On lachrymatory factor synthase from Aristolochia, the antibody Fv covered a mixed surface: a strand and its adjoining loop, bordered by further loops and helices, with hydrophobic side chains interspersed among polar ones. All structures here were computed, and each effect on binding was a judgement drawn from a predicted interface, never a measurement.

Target sequence: MEEGAQSRAVKWEGKAINHLRAASADKVWSLLEDFVSAQKWILNVETCYLVEGERNRVGCVRYCAGSLDPSVTAWAKEKLTAIDPGQRTLTYAIVDNNAGFGDYAATLKVLSDVEEGCAIEWSFVCDPVGAFSEDHFKSYFDLLAKTMAQRMEAELQATD

Starting Fv: VH: EVQLQESGPSLVKPSQTLSLTCSVTGDSSTIVSLNWIRKFPGNKLEYMGYINDDGDTYYNPSLKSRISITRDTSKNQYYLQLNSVTTEDTATYYCARLFKLFGTSYWGQGTTLTVSS VL: DVLMTQTPLSLPVSLGDQASISCRSSQSLNTSSGESYLEWYLQKPGQSPKLLIYKAYIRASGVPDRFSGSGSGTDFTLKISRVEAEDLGVYYCFQNKKLPLTFGAGTKLELK

A model of the two together, with the target as the first chain:
């Protein structure tokens, strides 16, 4: 059918890096590693709670939802697939949703090898999502990433 | 790339039924409502209603007894029917997908309908 | 219905001016997360409405940074830092929280 295991399927992928010049990597990681609190940081998540597994342990599943249009709530169940506090990295994948996502997986990293403060790297790979063009999805992802970094930096500055 | 286009008559007589079609291309998603909005002379906009992917409808109470919204998912087409029109129904009619969570909206070009004897 | 009141209804400007348009809703537009379902549209003659701002403050894709939105609850503002010729037209605020969805009466931005 397709040529070998190395045949290229159509996939979307992207990466965003946002600097938090007034925040330390360890403090940012302490916010990021609380996987089930996504509504605090992610613009399109209005509701988030644990639906499977133990909070913030590998294998746990968060339910994330937001009002998509007048009659539809968009939702996704997202599983924490790996977490490495030493590398300040976590990965997760959508395991169920109603918004047309297929094979979506993402990685979040806190980078400390920067001139000042830290940076958050957020990357994804997925099948094309029918509600978007590729360019619109990438722009939307960039907005989510920028907003998350801004919210985390503001939170940490307010608690100093 | 989502595209929406309205089609139908440009002129109807009072007491007749207005029938418009919205054709959607470049988007196979069925989870998002299709909305109808009209703009009156004088630039006032009115939300008319929606149909969602389950076939459930909402109609603005100001139009409830006269409006029907239907769809044909095999053709990716949506239909607006407005009964017993009067000259006050003269407007430009739009179909739209309004993605409030994702910060996008897709509107057709609009089709102007005049109700005149 | 949620009543949306825009002021002014007509806003004459010179190119390069700052412009400010106010919108007030009769009910709070806030979600439980504290975001507001308030949008700003620009419609030019012969065109369909174009989304400028959503969630009160977020610019839609491709919208220049001279456009900014602010406010929450029932009070919202759209600002244009330096008006350009392509910014002329009718601006609408729009609430996307409660059915029926409702628009402001519009503000016509026009040259003096």
């Amino acid at each position: 059918m397709e040529e070998g295991a190395q045949s290229r399927a159509v996939k979307w992928e992207g990466k965003a890096i946002n600097h938090l010049r007034a925040a330390s990597a360890d403090k940012v990681w302490s916010l990021l590693e609380d996987f089930v609190s996504a509504q605090k940081w992610i613009l399109n998540v209005e509701t988030c709670y644990l639906v499977e597994g133990e909070r913030n342990r590998v294998g746990c599943v968060r339910y994330c939802a937001g009002s998509l249009d007048p009659s539809v709530t968009a939702w996704a169940k997202e599983k924490l697939t790996a977490i490495d506090p030493g590398q300040r990295t976590l990965t997760y994948a959508i395991v169920d949703n109603n918004a047309g996502f297929g094979d979506y997986a993402a990685t979040l990293k806190v980078l400390s090898d920067v001139e000042e403060g830290c940076a958050i790297e957020w990357s994804f790979v997925c099948d094309p999502v029918g509600a978007f063009s590729e360019d619109h999805f990438k722009s939307y992802f960039d907005l989510l990433a920028k907003t998350m970094a801004q919210r985390m930096e503001a939170e940490l500055q307010a608690t100093d | 790339e989502v595209q929406l286009q309205e089609s139908g008559p440009s002129l109807v007589k009072p007491s007749q039924t207005l029938s418009l079609t919205c054709s959607v291309t470049g988007d196979s998603s069925t989870i998002v409502s299709l909305n109808w909005i009209r703009k009156f002379p004088g630039n006032k906009l009115e939300y008319m209603g929606y149909i969602n992917d389950d076939g459930d409808t909402y109609y603005n109470p100001s139009l409830k007894s006269r409006i029907s919204i239907t769809r044909d998912t095999s053709k990716n087409q949506y239909y607006l029917q407005l009964n017993s029109v009067t000259t006050e129904d003269t407007a430009t009619y739009y179909c739209a997908r309004l993605f409030k969570l994702f910060g996008t909206s897709y509107w057709g070009q609009g089709t102007t309908l005049t109700v005149s004897s | 219905d949620v009543l949306m009141t825009q002021t002014p209804l007509s806003l004459p400007v010179s190119l390069g001016d700052q412009a400010s348009i106010s919108c007030r809703s009769s009910q709070s537009l806030n979600t439980s997360s504290g975001e507001s379902y308030l949008e700003w549209y620009l419609q030019k003659p012969g065109q369909s409405p174009k989304l400028l701002i959503y969630k009160a403050y977020i610019r839609a894709s491709g919208v220049p940074d001279r456009f900014s939105g602010s406010g929450s609850g029932t009070d919202f503002t759209l600002k244009i830092s330096r008006v350009e010729a392509e910014d002329l037209g009718v601006y609408y605020c729009f609430q996307n929280k409660k059915l029926p969805l409702t628009f402001g009466a519009g503000t016509k931005l026009e040259l003096k």

Numbering is sequential along each chain. Binder residues are marked heavy or light, and unmarked residues belong to the target. Each mutant was made from, and compared with, the best design to that point, called the template.

The heavy Leu101→Met + light Ser33→Lys + light Tyr37→Phe mutant was predicted to bind more loosely than the starting template. In CDR-H3, heavy Met101 reached Ala74 and added a backbone hydrogen bond to Asn44, but left Gly66 and Ser67. Light Lys33 bonded to the backbone of Gln39 and Val45. Light Phe37, lacking a hydroxyl, gave up the hydrogen bond to Glu46, a loss that may have helped offset those gains.

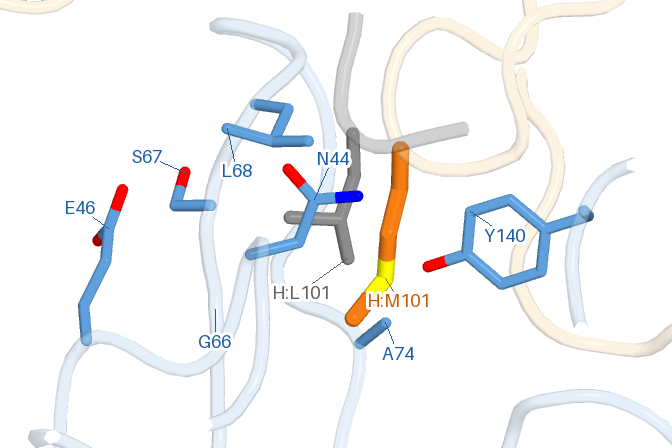
Heavy Leu101→Met beside Asn44, Leu68, Ala74 and Tyr140, with the old side chain gray, the new one orange and target residues blue. These views use one predicted model apiece and draw its polar contacts as dashes; some don't hold up in repeat predictions, and the text doesn't count them.

The heavy Lys100→Ser + light Tyr54→Phe mutant engaged the target less strongly than the template in the prediction. Heavy Lys100 had lain along Ser67 and Asp69, hydrogen bonding to Ser67 and pairing backbones with Leu68. The short serine only grazed the target, and heavy Ser33 lost its bonds to Asp69. Closer packing of light Phe54, a framework residue, against Leu43 and Leu143 apparently did not compensate.

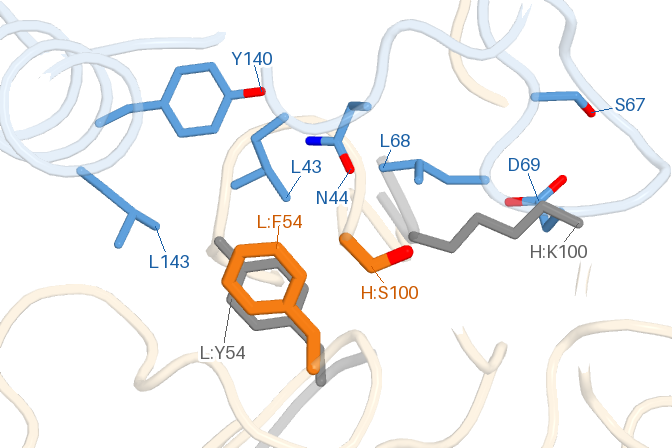
Heavy Lys100→Ser and light Tyr54→Phe with Leu43, Ser67, Leu68, Asp69 and Leu143.

The heavy Leu101→Met + light Ser33→Val mutant was modelled as gripping more tightly, and became the template. The flexible methionine now reached Ala74 while still covering Gly66, Ser67 and Leu68, and its backbone bonded to Asn44 in place of Tyr140. In CDR-L1, valine rested against Gln39 and Glu46, where serine had scarcely made contact. Broader packing was a plausible cause, though the credit could not be divided.

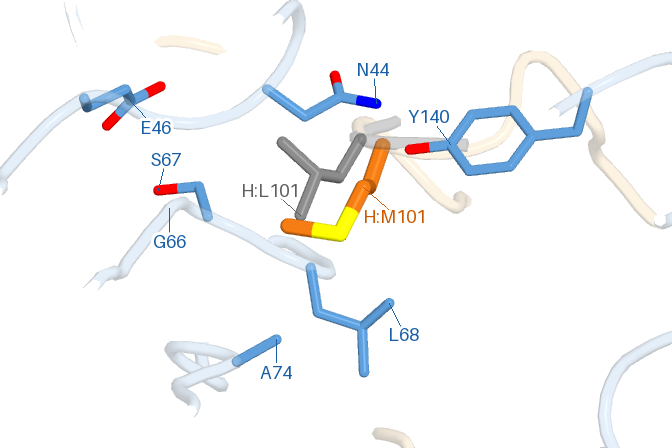
Heavy Leu101→Met among Asn44, Gly66, Ser67, Leu68 and Ala74.

Introducing heavy Ser29→Ile + heavy Tyr50→Ile + heavy Thr104→Met raised predicted binding, and all three were carried forward. In CDR-H1, isoleucine settled onto Gly130 and Ala131, a small nonpolar patch that serine had only skimmed. Heavy Ile50 preserved the tyrosine's contacts with Pro70 and Ser71, while heavy Met104 brushed Ala131, Phe132 and His136. Together they may have buried more hydrophobic surface at the rim.

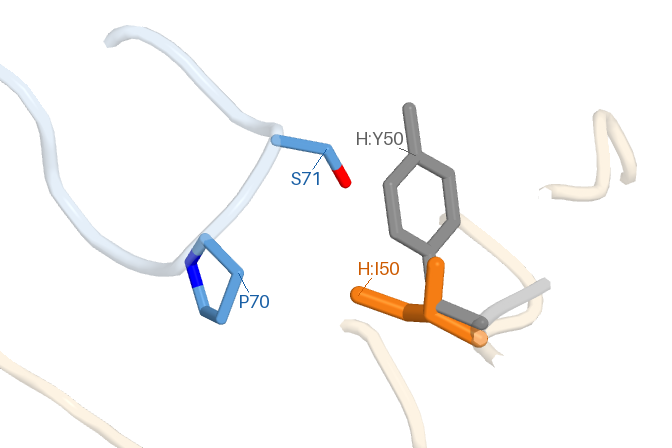
Heavy Tyr50→Ile next to Pro70 and Ser71.

With heavy Lys100→Ser alone, the computed grip was looser than before. Contact with Ser67 and Asp69 disappeared, as did the backbone pairing of both heavy 100 and heavy Met101 with Leu68. The long lysine, whose charge suited the nearby acidic Asp69, seemed to hold CDR-H3 in register with the target strand.

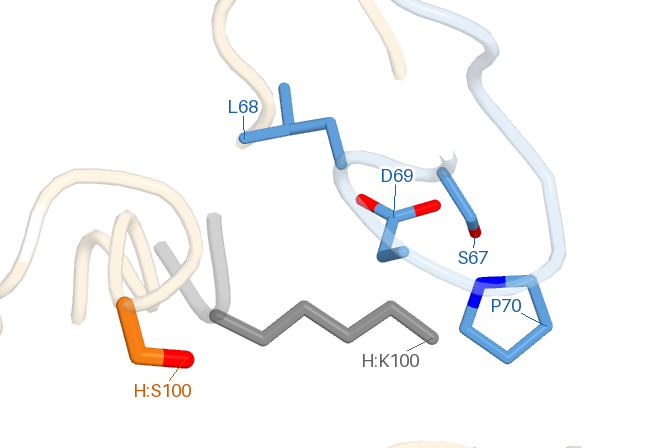
Heavy Lys100→Ser alongside Ser67, Leu68 and Asp69.

The heavy Phe99→Ile mutant was likely a tighter binder and replaced the template. Both side chains packed against Leu68, so the contacts did not explain the gain. A compact aliphatic group may simply have fitted the leucine better than a flat ring.

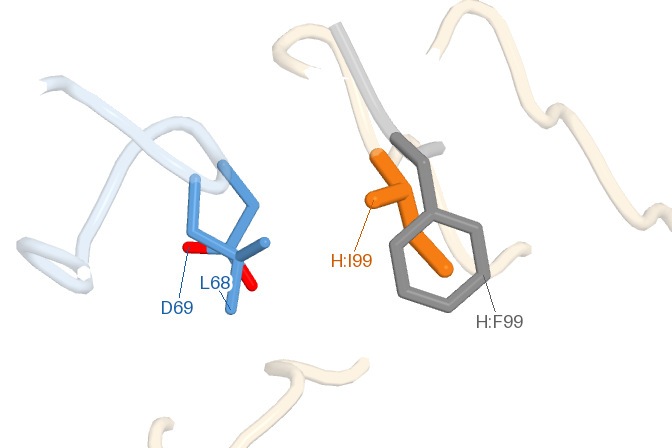
Heavy Phe99→Ile near Leu68 and Asp69.

The light Thr31→Phe + light Tyr54→Phe + light Ile58→Leu mutant was predicted to engage the target far less strongly. Light Phe31 still met Glu46 and light Phe54 still grazed Leu143, but light Leu58 touched only Leu43, where isoleucine had also reached Leu143. Heavy-chain contacts with Val72 and His136 lapsed as well. These modest changes did not fully account for so large a decline.

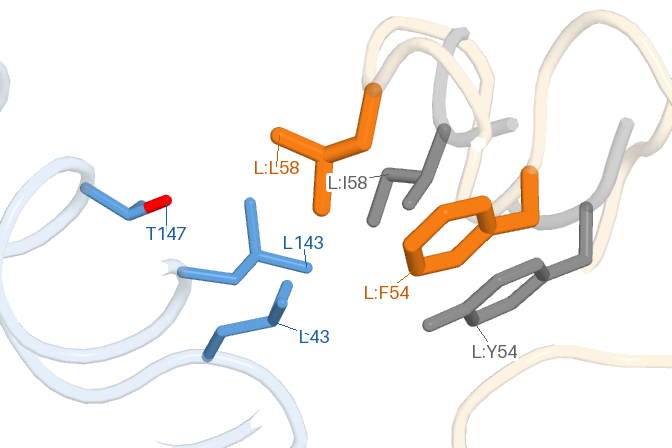
Light Ile58→Leu and light Tyr54→Phe facing Leu43 and Leu143.

The heavy Ile29→Tyr + heavy Ile99→Met + heavy Phe102→Met mutant gripped about as tightly in the model, and the template stood. The tyrosine extended from Ala131 to Leu68 and Ala99. Heavy Met99 stayed on Leu68, and heavy Met102 took over the ring's contacts with Leu68, Phe132 and Tyr140. Pliable nonpolar side chains appeared adequate here, although opposing effects could have cancelled.

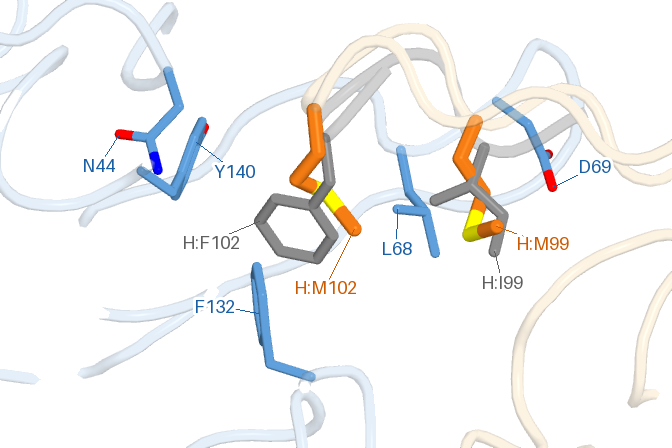
Heavy Phe102→Met and heavy Ile99→Met around Leu68, Phe132 and Tyr140.

Introducing heavy Leu98→Ser + light Leu101→Tyr sharply lowered predicted binding and left no reliable docking arrangement. Heavy Leu98 had lain at the fringe of Leu68, Asp69 and Pro70, and light Leu101 in CDR-L3 had rested on Pro70. Serine may have removed support from the base of CDR-H3, or tyrosine may have crowded the proline.

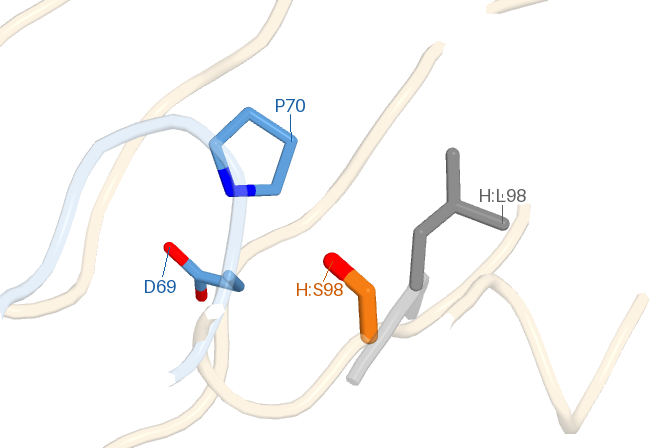
Heavy Leu98→Ser, laid onto the template's pose, near Asp69 and Pro70.

The computed grip of the heavy Ile99→Arg mutant was much looser than before, and it could not be placed with confidence. Phenylalanine, isoleucine and methionine had all packed against Leu68 from this position. Arginine presumably brought into that hydrophobic contact a charge that was costly to bury.

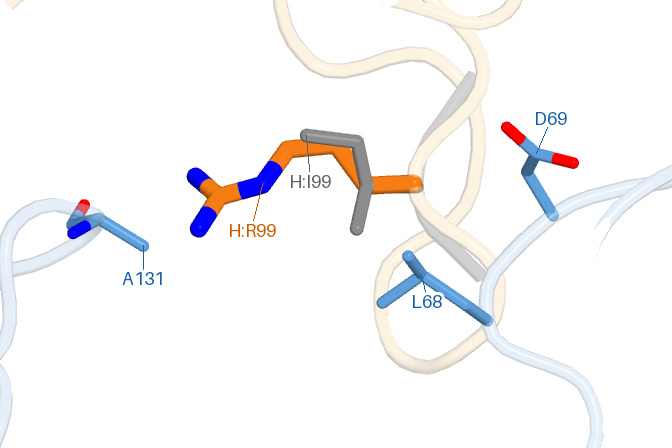
Heavy Ile99→Arg, overlaid on the template's pose, with Leu68, Asp69 and Ala131.

The heavy Ile50→Tyr + heavy Lys100→Trp + heavy Met104→Thr mutant was likely far looser than the template. The Fv shifted: tryptophan lay against Val72 and Ala74, without the lysine's backbone pairing to Leu68, heavy Tyr50 met Ser71 instead of Pro70, and heavy Ile31 lost Leu68, Val72 and Asn98. Heavy Thr104 kept Phe132 and His136. The bulky indole was a plausible source of the displacement, but two earlier substitutions were reversed alongside it.

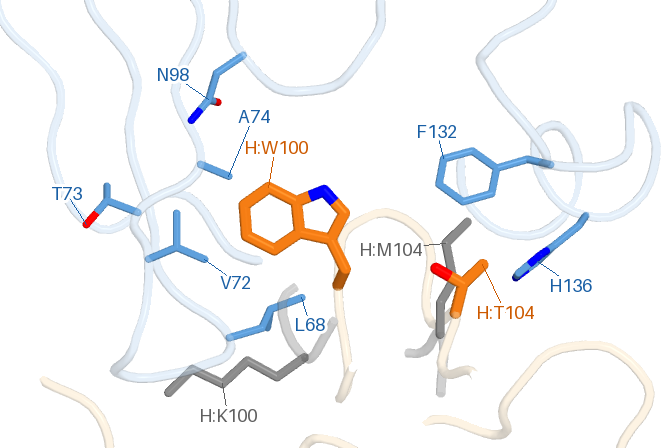
Heavy Lys100→Trp and heavy Met104→Thr with Leu68, Val72, Ala74, Phe132 and His136, the old binder laid onto the new pose.

The heavy Ser33→Thr + heavy Leu98→Ile mutant was computed to engage the target less strongly. Threonine retained a side-chain hydrogen bond to Asp69 but lost the backbone one, and isoleucine withdrew from Leu68 and Pro70. Both substitutions placed a branch close to the main chain, which may have hindered a snug approach to Asp69.

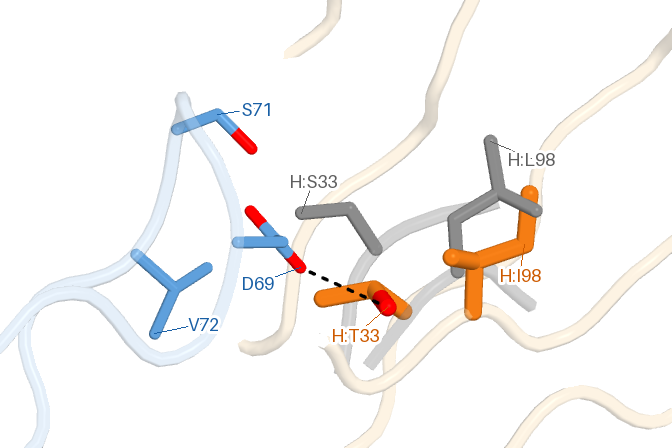
Heavy Ser33→Thr and heavy Leu98→Ile beside Asp69, Ser71 and Val72.

The heavy Phe102→Ile mutant was predicted to grip far less tightly, and yielded no trustworthy complex. The phenyl ring had spanned Leu68, Phe132 and Tyr140. Since methionine had kept those contacts in an earlier mutant, reach and shape probably mattered more than aromaticity, and the shorter, branched isoleucine could not supply them.

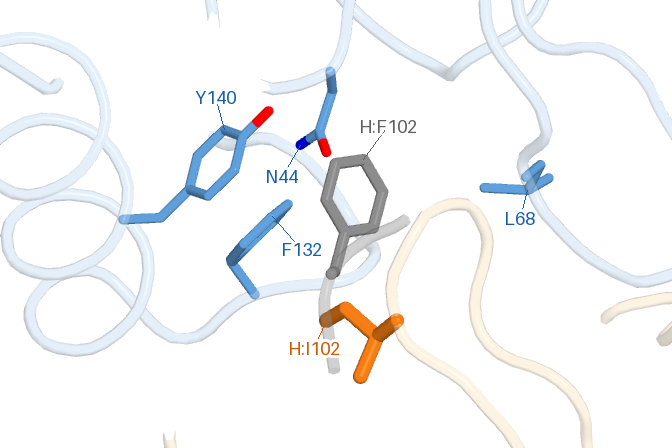
Heavy Phe102→Ile, superposed on the template's pose, amid Leu68, Phe132 and Tyr140.

Introducing light Lys55→His left predicted binding essentially intact, and the substitution was not adopted. In CDR-L2, histidine reproduced the lysine's packing on Leu43 and its hydrogen bond to Asn44. The site seemed content with a hydrogen-bonding group, without requiring a full positive charge.

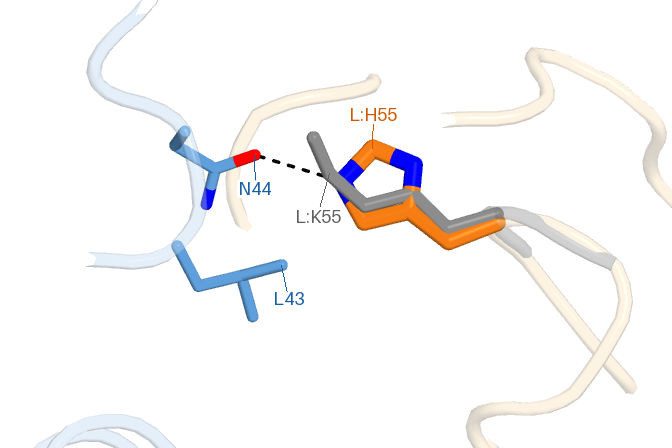
Light Lys55→His against Leu43 and Asn44.

With light Ser32→Asn + light Tyr54→Ile, the modelled grip was far looser than before. The original residues had only skirted Glu46 and Leu143, respectively, and neither replacement held a steady contact. Light Tyr37 also lost its packing on Glu46, and heavy Asn52 its bond to Ser71. So little direct contact could hardly explain the drop, which may have reflected lost support for neighbouring loops.

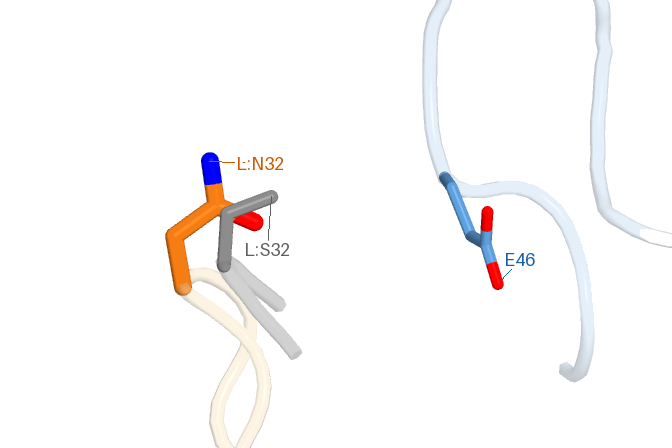
Light Ser32→Asn near Glu46.

The light Leu101→Met mutant was likely on par with the template, which was retained. Methionine covered Pro70 as leucine had, suggesting that either aliphatic side chain of this size suited the proline ring.

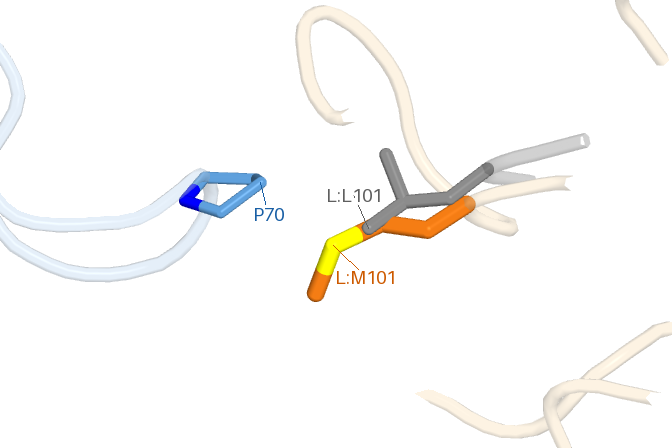
Light Leu101→Met next to Pro70.

The heavy Asn52→Lys + light Glu35→Trp + light Ser61→Arg mutant engaged the target much less strongly in the prediction, with no dependable binding mode. Heavy Asn52 had hydrogen bonded to Ser71, light Glu35 had formed a salt bridge with Arg151, and light Ser61 had sat marginally against His136. Tryptophan could not replace the ion pair, and the added positive charges may have compounded the loss, but no single cause was isolated.

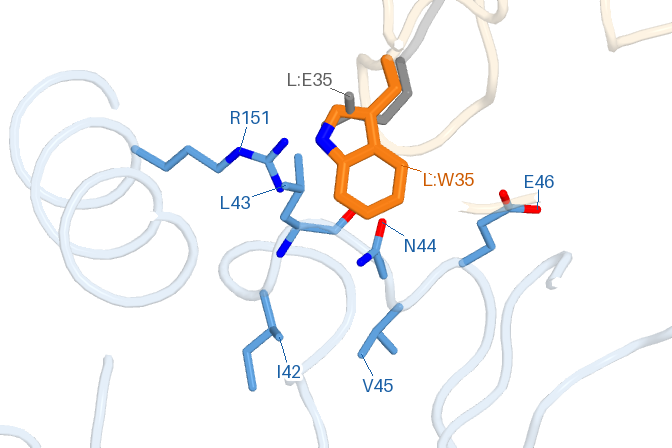
Light Glu35→Trp, set onto the template's pose, with Leu43, Glu46 and Arg151.

The best design was therefore the template carrying heavy Ser29→Ile + heavy Tyr50→Ile + heavy Phe99→Ile + heavy Leu101→Met + heavy Thr104→Met + light Ser33→Val. It was predicted to bind far better than the starting Fv, through a confidently modelled interface.

Final Fv: VH: EVQLQESGPSLVKPSQTLSLTCSVTGDSITIVSLNWIRKFPGNKLEYMGIINDDGDTYYNPSLKSRISITRDTSKNQYYLQLNSVTTEDTATYYCARLIKMFGMSYWGQGTTLTVSS VL: DVLMTQTPLSLPVSLGDQASISCRSSQSLNTSVGESYLEWYLQKPGQSPKLLIYKAYIRASGVPDRFSGSGSGTDFTLKISRVEAEDLGVYYCFQNKKLPLTFGAGTKLELK

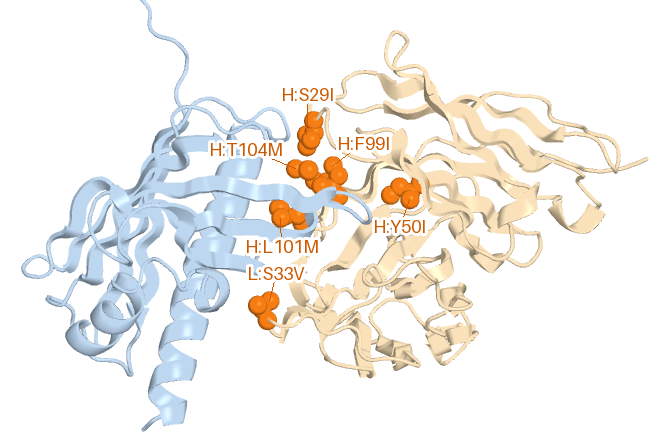
The whole final complex, with the target pale blue, the binder pale orange and side chains that differ from the start as orange spheres.

The predictions favored an interface centred on Leu68 and carried by CDR-H3. They called for a nonpolar residue at heavy 99, preferably isoleucine, lysine at heavy 100 along Ser67 and Asp69, and a side chain at heavy 102 long enough to span Leu68, Phe132 and Tyr140. Methionine at heavy 101 and 104, isoleucine at heavy 29 and 50, and valine at light 33 were favored as parts of combinations. Light 101 accepted leucine or methionine over Pro70, and light 55 lysine or histidine beside Asn44.

Around this core, the better designs preserved the polar pairs of heavy Ser33 with Asp69, light Tyr37 with Glu46, and light Glu35 with Arg151. The predictions argued most directly against arginine at heavy 99, serine at heavy 100 and isoleucine at heavy 102. Tryptophan at heavy 100 and substitutions at heavy 98 or light 54 also warranted caution, though these were only ever tested in company with other changes.